The target is Protein suppressor of npr1-1, from Pyrus.

Target sequence: MKSLEYLYVSRCSKLEKFPEISEVMNNLSVLDLGGTAIKELPASILNLTSLVTLKLNDCRELESLPSSISHMKSLEYLYVSGCPKLEKFPEISEVMNNLSELDLGGTAIKELPASILNLTSLVTLKLNDCRELESLPSSISHMKSLEYLDVSGCSKLEKFPEISEVM

Starting binder sequence: HNNRPYSIEELSLRIKRRENYTKVTAILRGEPVAIFYFNKKGELLEAEQLNPRLSKRLFERLRRISRFVIGH

Computed backbone of the complex, before any changes:
Amino acid sequence: MKSLEYLYVSRCSKLEKFPEISEVMNNLSVLDLGGTAIKELPASILNLTSLVTLKLNDCRELESLPSSISHMKSLEYLYVSGCPKLEKFPEISEVMNNLSELDLGGTAIKELPASILNLTSLVTLKLNDCRELESLPSSISHMKSLEYLDVSGCSKLEKFPEISEVM
Amino acid sequence: HNNRPYSIEELSLRIKRRENYTKVTAILRGEPVAIFYFNKKGELLEAEQLNPRLSKRLFERLRRISRFVIGH
Repeated sequence: MKSLEYLYVSRCSKLEKFPEISEVMNNLSVLDLGGTAIKELPASILNLTSLVTLKLNDCRELESLPSSISHMKSLEYLYVSGCPKLEKFPEISEVMNNLSELDLGGTAIKELPASILNLTSLVTLKLNDCRELESLPSSISHMKSLEYLDVSGCSKLEKFPEISEVM
Repeated sequence: HNNRPYSIEELSLRIKRRENYTKVTAILRGEPVAIFYFNKKGELLEAEQLNPRLSKRLFERLRRISRFVIGH
């Protein structure tokens, strides 16, 4: 018997809404919504209980991510690069033990919430080309699994850790 | 393009935490340019400048950023 493991809806530029997930789905491990016109994901996204990889790359209309992402316990990879309308990353109200890679490159994120420390297994954090990013939260120092941090192209970070270094 | 001065805007960091020290490699333009070793108290144990074109001012800034990122 075969189950649905992968759903690729990438390059479906007419897709503006992802449907409500009214019941637990434990058979989907990869969801690729890259290049779609979605403005948001439903909070019911948490019902994708086996989801390992969520791709939202180049979702040019994406304005927010639901806080219910913090309940997605199986999530290991979250790619949200190239989303120029995304200004905030949601509060992470639950420890996410499995998330190892977070890619927010090319977003309009101005700051990360201090609750980012709840990404306790995060190895890779990409913030490249986040031109509105002004600072990193002090809680980043508590992310003991972190091995790679990319802040290239963050033109406003000149002010962040080196406020006293203003020439 | 190889000749233009390095800038903090080109930064990524590689971090390795060990029992008695933390190693931070500063990467500019995809190239490792400096390595910093900190003890558990955030004190600098050793530093290595890998690229001789890295200005003293930028090297010191990379050290401070590295220290901040690891919790000091």

Every structure and effect on binding here is a computed prediction, plausible perhaps, but never measured.

## Variant 1: R57K

We begin with R57K, in the binder's helix, and predicted affinity is essentially unchanged. Neither arginine nor lysine keeps a lasting contact with the target, so trading one positive side chain for another presumably matters little here. The starting design remains our incumbent, the best design so far, on which each new variant is built.

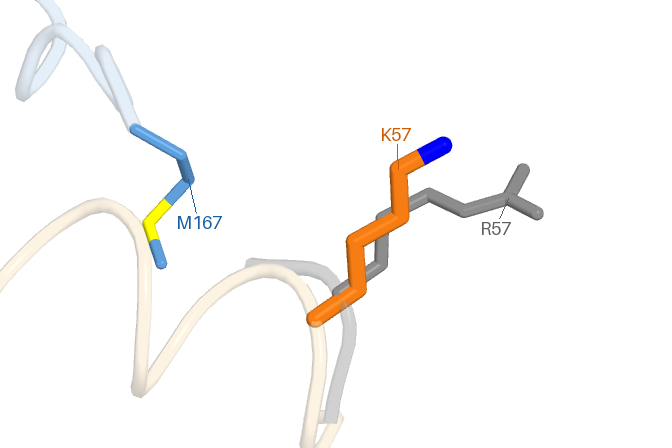
R57K with target Met167, showing the old side chain in gray, the new one in orange and the target in blue. The close-ups each come from a single predicted structure, whose polar contacts are dashed; the text follows the consensus of the predictions, so the two can differ.

## Variant 2: S7D

With S7D, in a binder loop, predicted affinity decreases. The serine just brushes target Glu158, while the aspartate has no stable partner. Bringing a negative charge toward that glutamate may be unfavorable, though so faint a contact is thin evidence. We keep the serine.

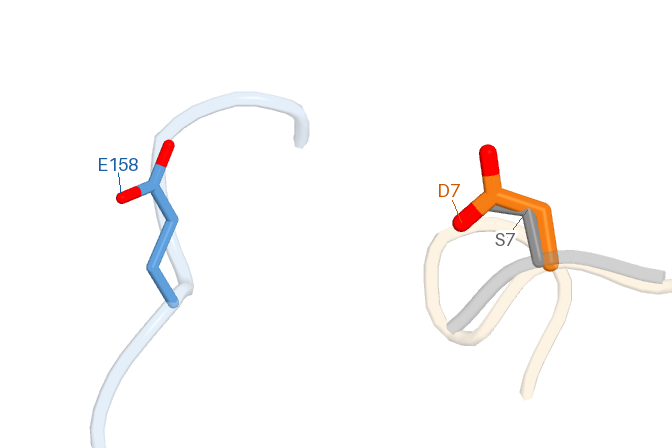
S7D beside target Glu158.

## Variant 3: L11V

Now take L11V, on the binder's strand: predicted affinity decreases sharply. Both residues form backbone hydrogen bonds with target Val151 and Ser152, but only leucine also rests its side chain against Val151. Valine is a carbon shorter and probably cannot fill the same space. Binder Phe68 picks up a contact with target Ser138, which evidently does not compensate. Leucine stays.

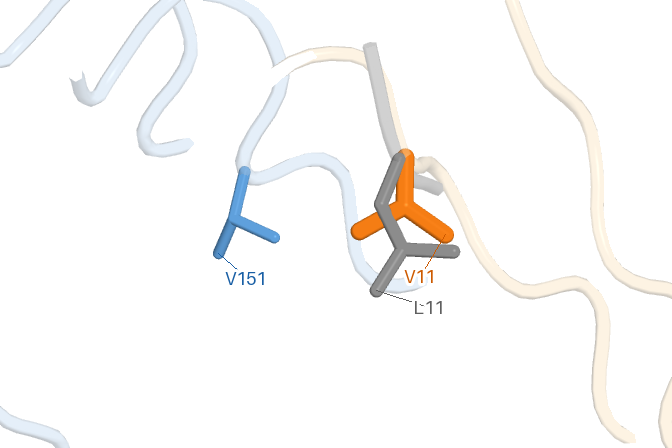
L11V next to target Val151.

## Variant 4: S12N

One residue along, the change is S12N, and predicted affinity decreases steeply. The serine hydrogen-bonds to target Tyr148 and sits against both Tyr148 and Asp150. With asparagine, the binder cannot be placed reliably on the target, so we have no new contacts to read. Perhaps the larger amide does not fit where a small hydroxyl does. The incumbent stands.

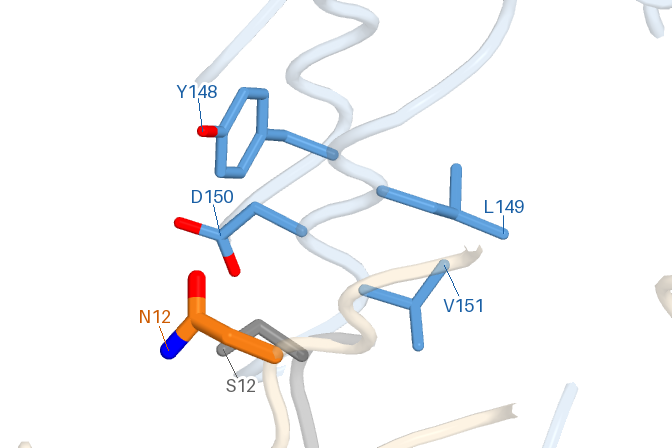
S12N with target Tyr148, Leu149, Asp150 and Val151.

## Variant 5: R17E and F68T

This variant pairs R17E on the strand with F68T in the helix, and the result is a large decrease in predicted affinity. In the incumbent, Arg17 lies against target Lys144 despite their shared positive charge, and Phe68 nestles against target Phe160 and Pro161. Glutamate could in principle complement the lysine, while threonine gives up a broad hydrophobic ring. But the modelled complex is too uncertain to show what either does, and we cannot divide the blame. Neither change is kept.

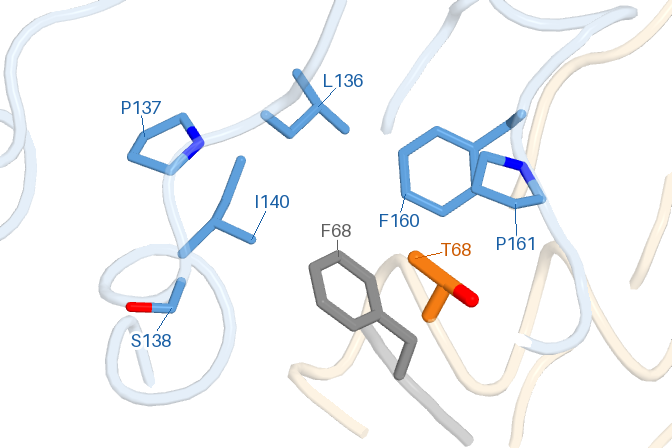
F68T among target residues including Ile140, Phe160 and Pro161.

## Variant 6: I70V

Trim the helix residue at position 70 with I70V, and predicted affinity increases. Isoleucine only grazes target Ser141, and valine grazes Ser141 and Lys144. Nearby, binder Phe68 gains a contact with target Ser138, while binder Val69 loses one with target Leu149. The helix may settle a little differently, but the contacts at position 70 do not themselves explain the gain. This variant becomes the incumbent.

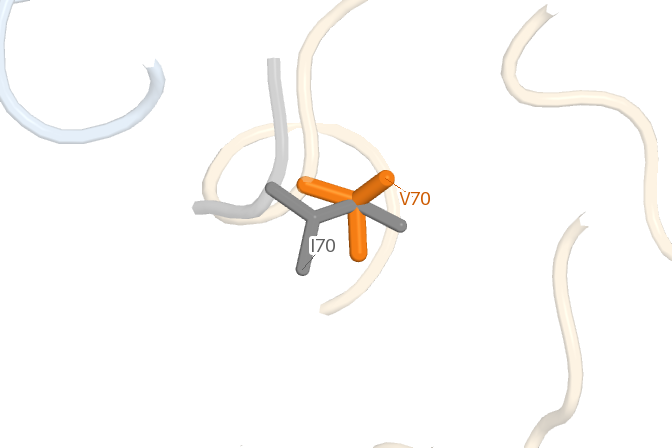
I70V, with no target residue near enough to draw.

## Variant 7: E9N

Back in the loop before the strand, E9N increases predicted affinity. Old and new residues share the same backbone hydrogen bonding with target Gly153, and farther away, binder Phe68 now reaches target Leu136. In the starting design, the glutamate lies close to target Glu158, so a neutral amide may relieve some repulsion. That is tentative, because the close approach is not evident in the incumbent it replaces. We carry E9N forward with I70V.

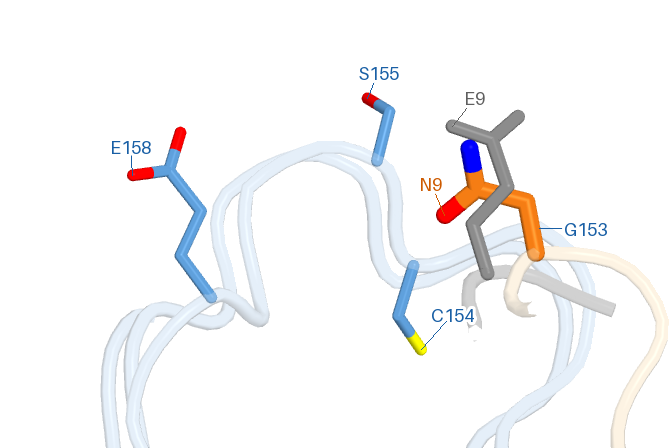
E9N with target Gly153, Cys154, Ser155 and Glu158.

## Variant 8: H72N

At the binder's last residue we have H72N, and predicted affinity increases. Histidine leans on target Met167, whereas asparagine only skims target Lys144. The likelier source of the gain lies elsewhere: binder Arg17 now hydrogen-bonds to the backbone of that lysine, and the backbone of binder Val70 bonds to the same residue. A smaller terminal side chain may allow this arrangement to form. H72N joins the incumbent.

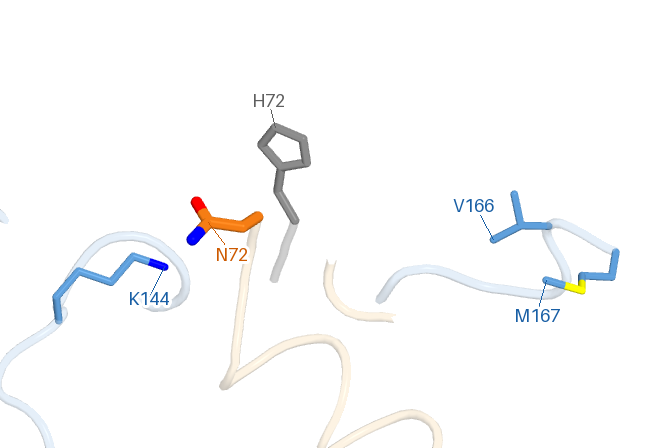
H72N near target Lys144, Val166 and Met167.

## Variant 9: N9H and R64A

Here N9H in the loop comes together with R64A in the helix, and predicted affinity increases. Histidine keeps the backbone pairing with target Gly153. It also hydrogen-bonds to target Glu158 and the backbone of Cys154, and lies against Ser155. A compact ring that can donate and accept hydrogen bonds seems well matched to this polar target loop.

Alanine, meanwhile, gives up the salt bridge from binder Arg64 to target Glu162 and makes no lasting contact of its own. It is tempting to credit the histidine, but neither change is tested alone. Both go forward.

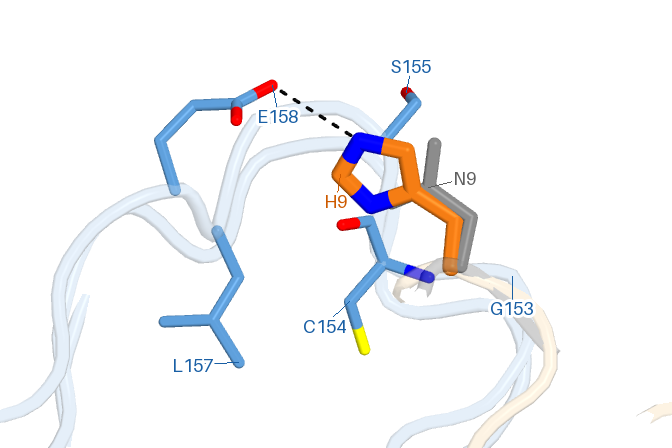
N9H with target Gly153, Cys154, Ser155, Leu157 and Glu158.

## Variant 10: L11I

Returning to the strand with L11I, we see predicted affinity decrease. Like valine, isoleucine preserves the backbone bonds to target Val151 and Ser152 but loses the side-chain contact with Val151. Other contacts shift too, and binder Arg17 and Val70 lose their hydrogen bonds to target Lys144. Isoleucine is the same size as leucine, so shape seems to matter: both replacements branch right beside the backbone, while leucine branches farther out. We keep leucine.

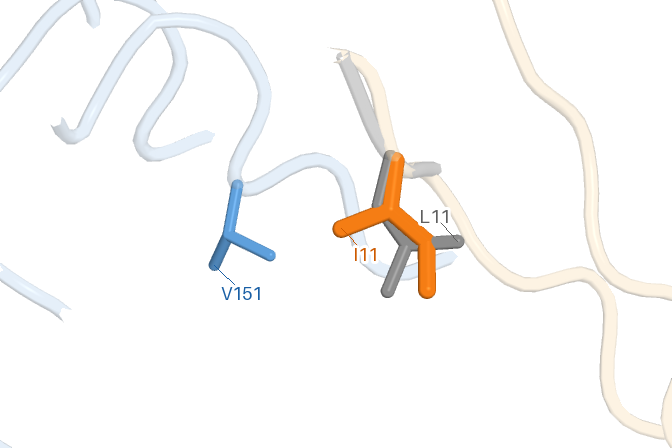
L11I beside target Val151.

## Variant 11: L13V

The change L13V, on the same strand, leaves predicted affinity about level. In the incumbent, Leu13 holds target Leu149 through backbone hydrogen bonding, and valine does the same. Leucine's extra reach therefore appears less important here than at binder position 11. With no clear gain, the incumbent stays as it is.

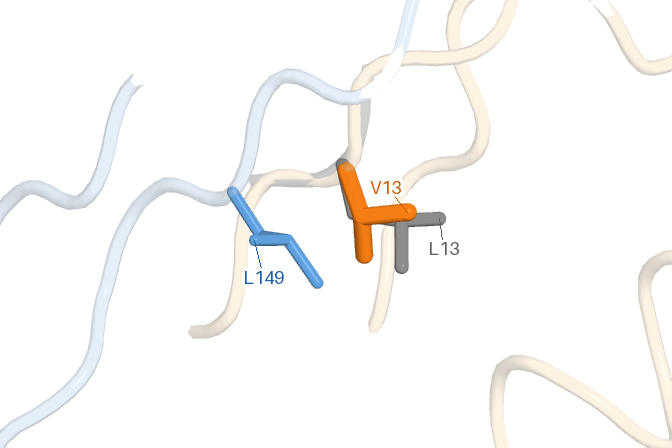
L13V with target Leu149.

## Variant 12: L13F

At the same position, L13F decreases predicted affinity by a wide margin. The backbone pairing with target Leu149 survives, so the contacts offer no explanation. Since leucine and valine perform alike, one reasonable inference is that the site accepts a modest aliphatic side chain but has trouble housing a rigid aromatic ring. The change is dropped.

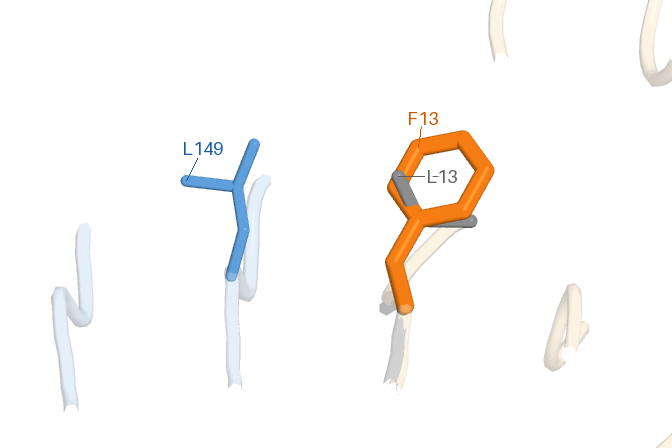
L13F with target Leu149.

## Variant 13: H9R

Next is H9R, in the loop, for which predicted affinity decreases greatly. Arginine keeps the contacts with target Gly153 and Ser155 and forms a salt bridge with Glu158, but lacks histidine's hydrogen bond to the backbone of target Cys154. Among the shifts elsewhere, binder Arg67 gains a salt bridge with target Glu165, while binder Val70 loses its bond to target Lys144.

So complementary charge is not enough. The target loop may favor histidine's compact hydrogen-bonding geometry over a long, flexible side chain. Histidine remains.

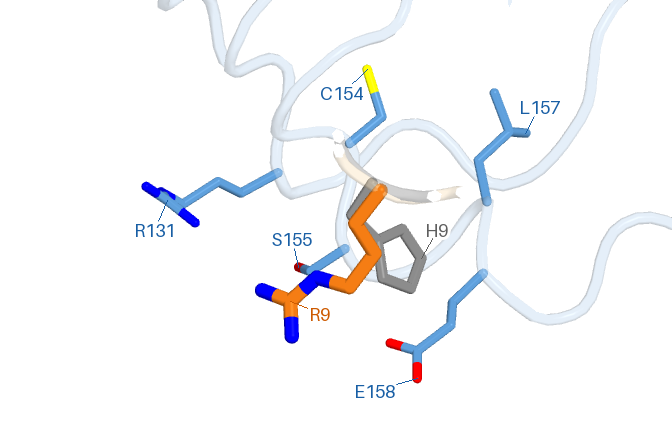
H9R with target Arg131, Cys154, Ser155, Leu157 and Glu158.

## Variant 14: N72Y

When the binder's terminus takes the change N72Y, predicted affinity decreases. In the current incumbent, the backbone of Asn72 hydrogen-bonds to target Lys144, whereas tyrosine finds no steady partner. Binder Arg17 also loses its bond to that lysine's backbone, and binder Arg67 and Phe68 slip away from target Ile163 and Ile140, respectively, although binder Val69 regains target Leu149. With both histidine and tyrosine faring worse than asparagine, a bulky ring here may unsettle its surroundings. We keep asparagine.

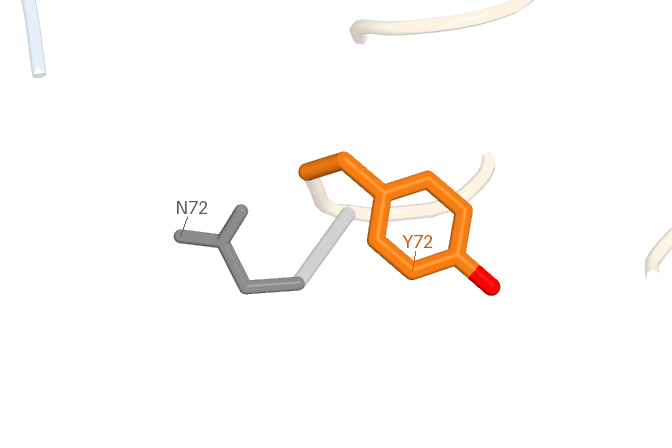
N72Y, with the old binder overlaid on the new pose and no target residue near enough to draw.

## Variant 15: R17Y and F68T

Combine R17Y on the strand with F68T in the helix, and predicted affinity decreases sharply. Tyrosine lies against target Lys144 and Leu146, hydrogen-bonding to the backbone of Leu146 where arginine bonds to that of Lys144. Binder Lys16 also gains a salt bridge with target Glu147.

In the helix, the phenylalanine spans target Ser138, Ile140, Ser141, Phe160 and Pro161. Threonine keeps only Pro161, touching it and bonding to its backbone. That shrunken footprint is a plausible cause, though both variants containing F68T also alter binder position 17. Neither change is adopted.

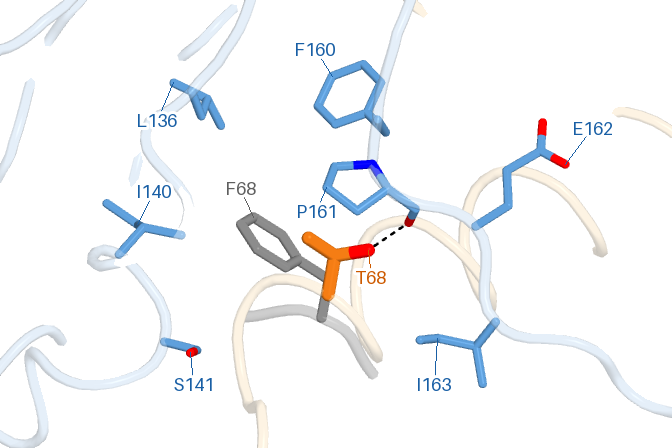
F68T surrounded by target residues including Ile140, Ser141, Phe160 and Pro161.

## Variant 16: F68Q

On its own, F68Q produces a large decrease in predicted affinity. Glutamine makes only glancing contact with target Ile140 and Ser141, in place of the ring's broad fit, and binder Arg17 and Val70 lose their hydrogen bonds to target Lys144. This time position 68 is isolated. The likely lesson is that a flexible polar side chain cannot replace an aromatic ring on this largely hydrophobic patch. Phenylalanine stays.

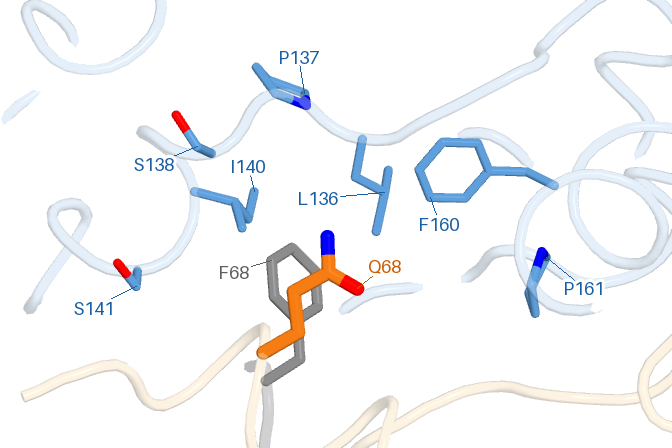
F68Q among target residues including Ser138, Ile140, Ser141, Phe160 and Pro161.

## The resulting design

The best design overall differs from the start by E9H, R64A, I70V and H72N. Its predicted affinity is far higher, and its interface is modelled with confidence.

Final binder sequence: HNNRPYSIHELSLRIKRRENYTKVTAILRGEPVAIFYFNKKGELLEAEQLNPRLSKRLFERLRAISRFVVGN

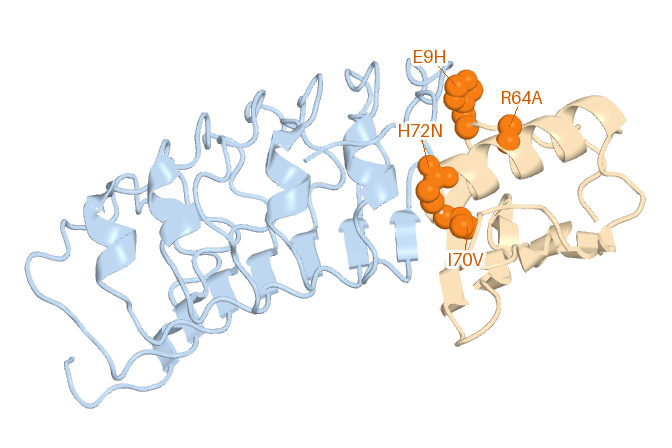
The whole final complex, with the target in pale blue, the binder in pale orange and side chains that differ from the start as orange spheres.

So what does this target want? The predictions favor a binder strand whose Leu11, Leu13 and Ile15 pair, backbone to backbone, with the target stretch from Glu147 to Ser152. On that strand they favor leucine at 11 to reach target Val151, a small serine at 12 against target Tyr148 and Asp150, and leucine or valine at 13. In the helix they favor an aromatic Phe68 on the target patch around Ile140, Phe160 and Pro161.

At the edges, the preference is for compact side chains. Histidine at binder position 9, adopted together with alanine at 64, hydrogen-bonds into the target loop from Gly153 to Glu158. Binder Val70 and Asn72 join Arg17 in hydrogen bonding around target Lys144.

The predictions argue against aspartate at binder position 7, glutamate or arginine at 9, branching next to the backbone at 11, asparagine at 12, bulky rings at 13 or 72, and a polar replacement at 68. Across these variants, they appear to reward close fit more consistently than added salt bridges.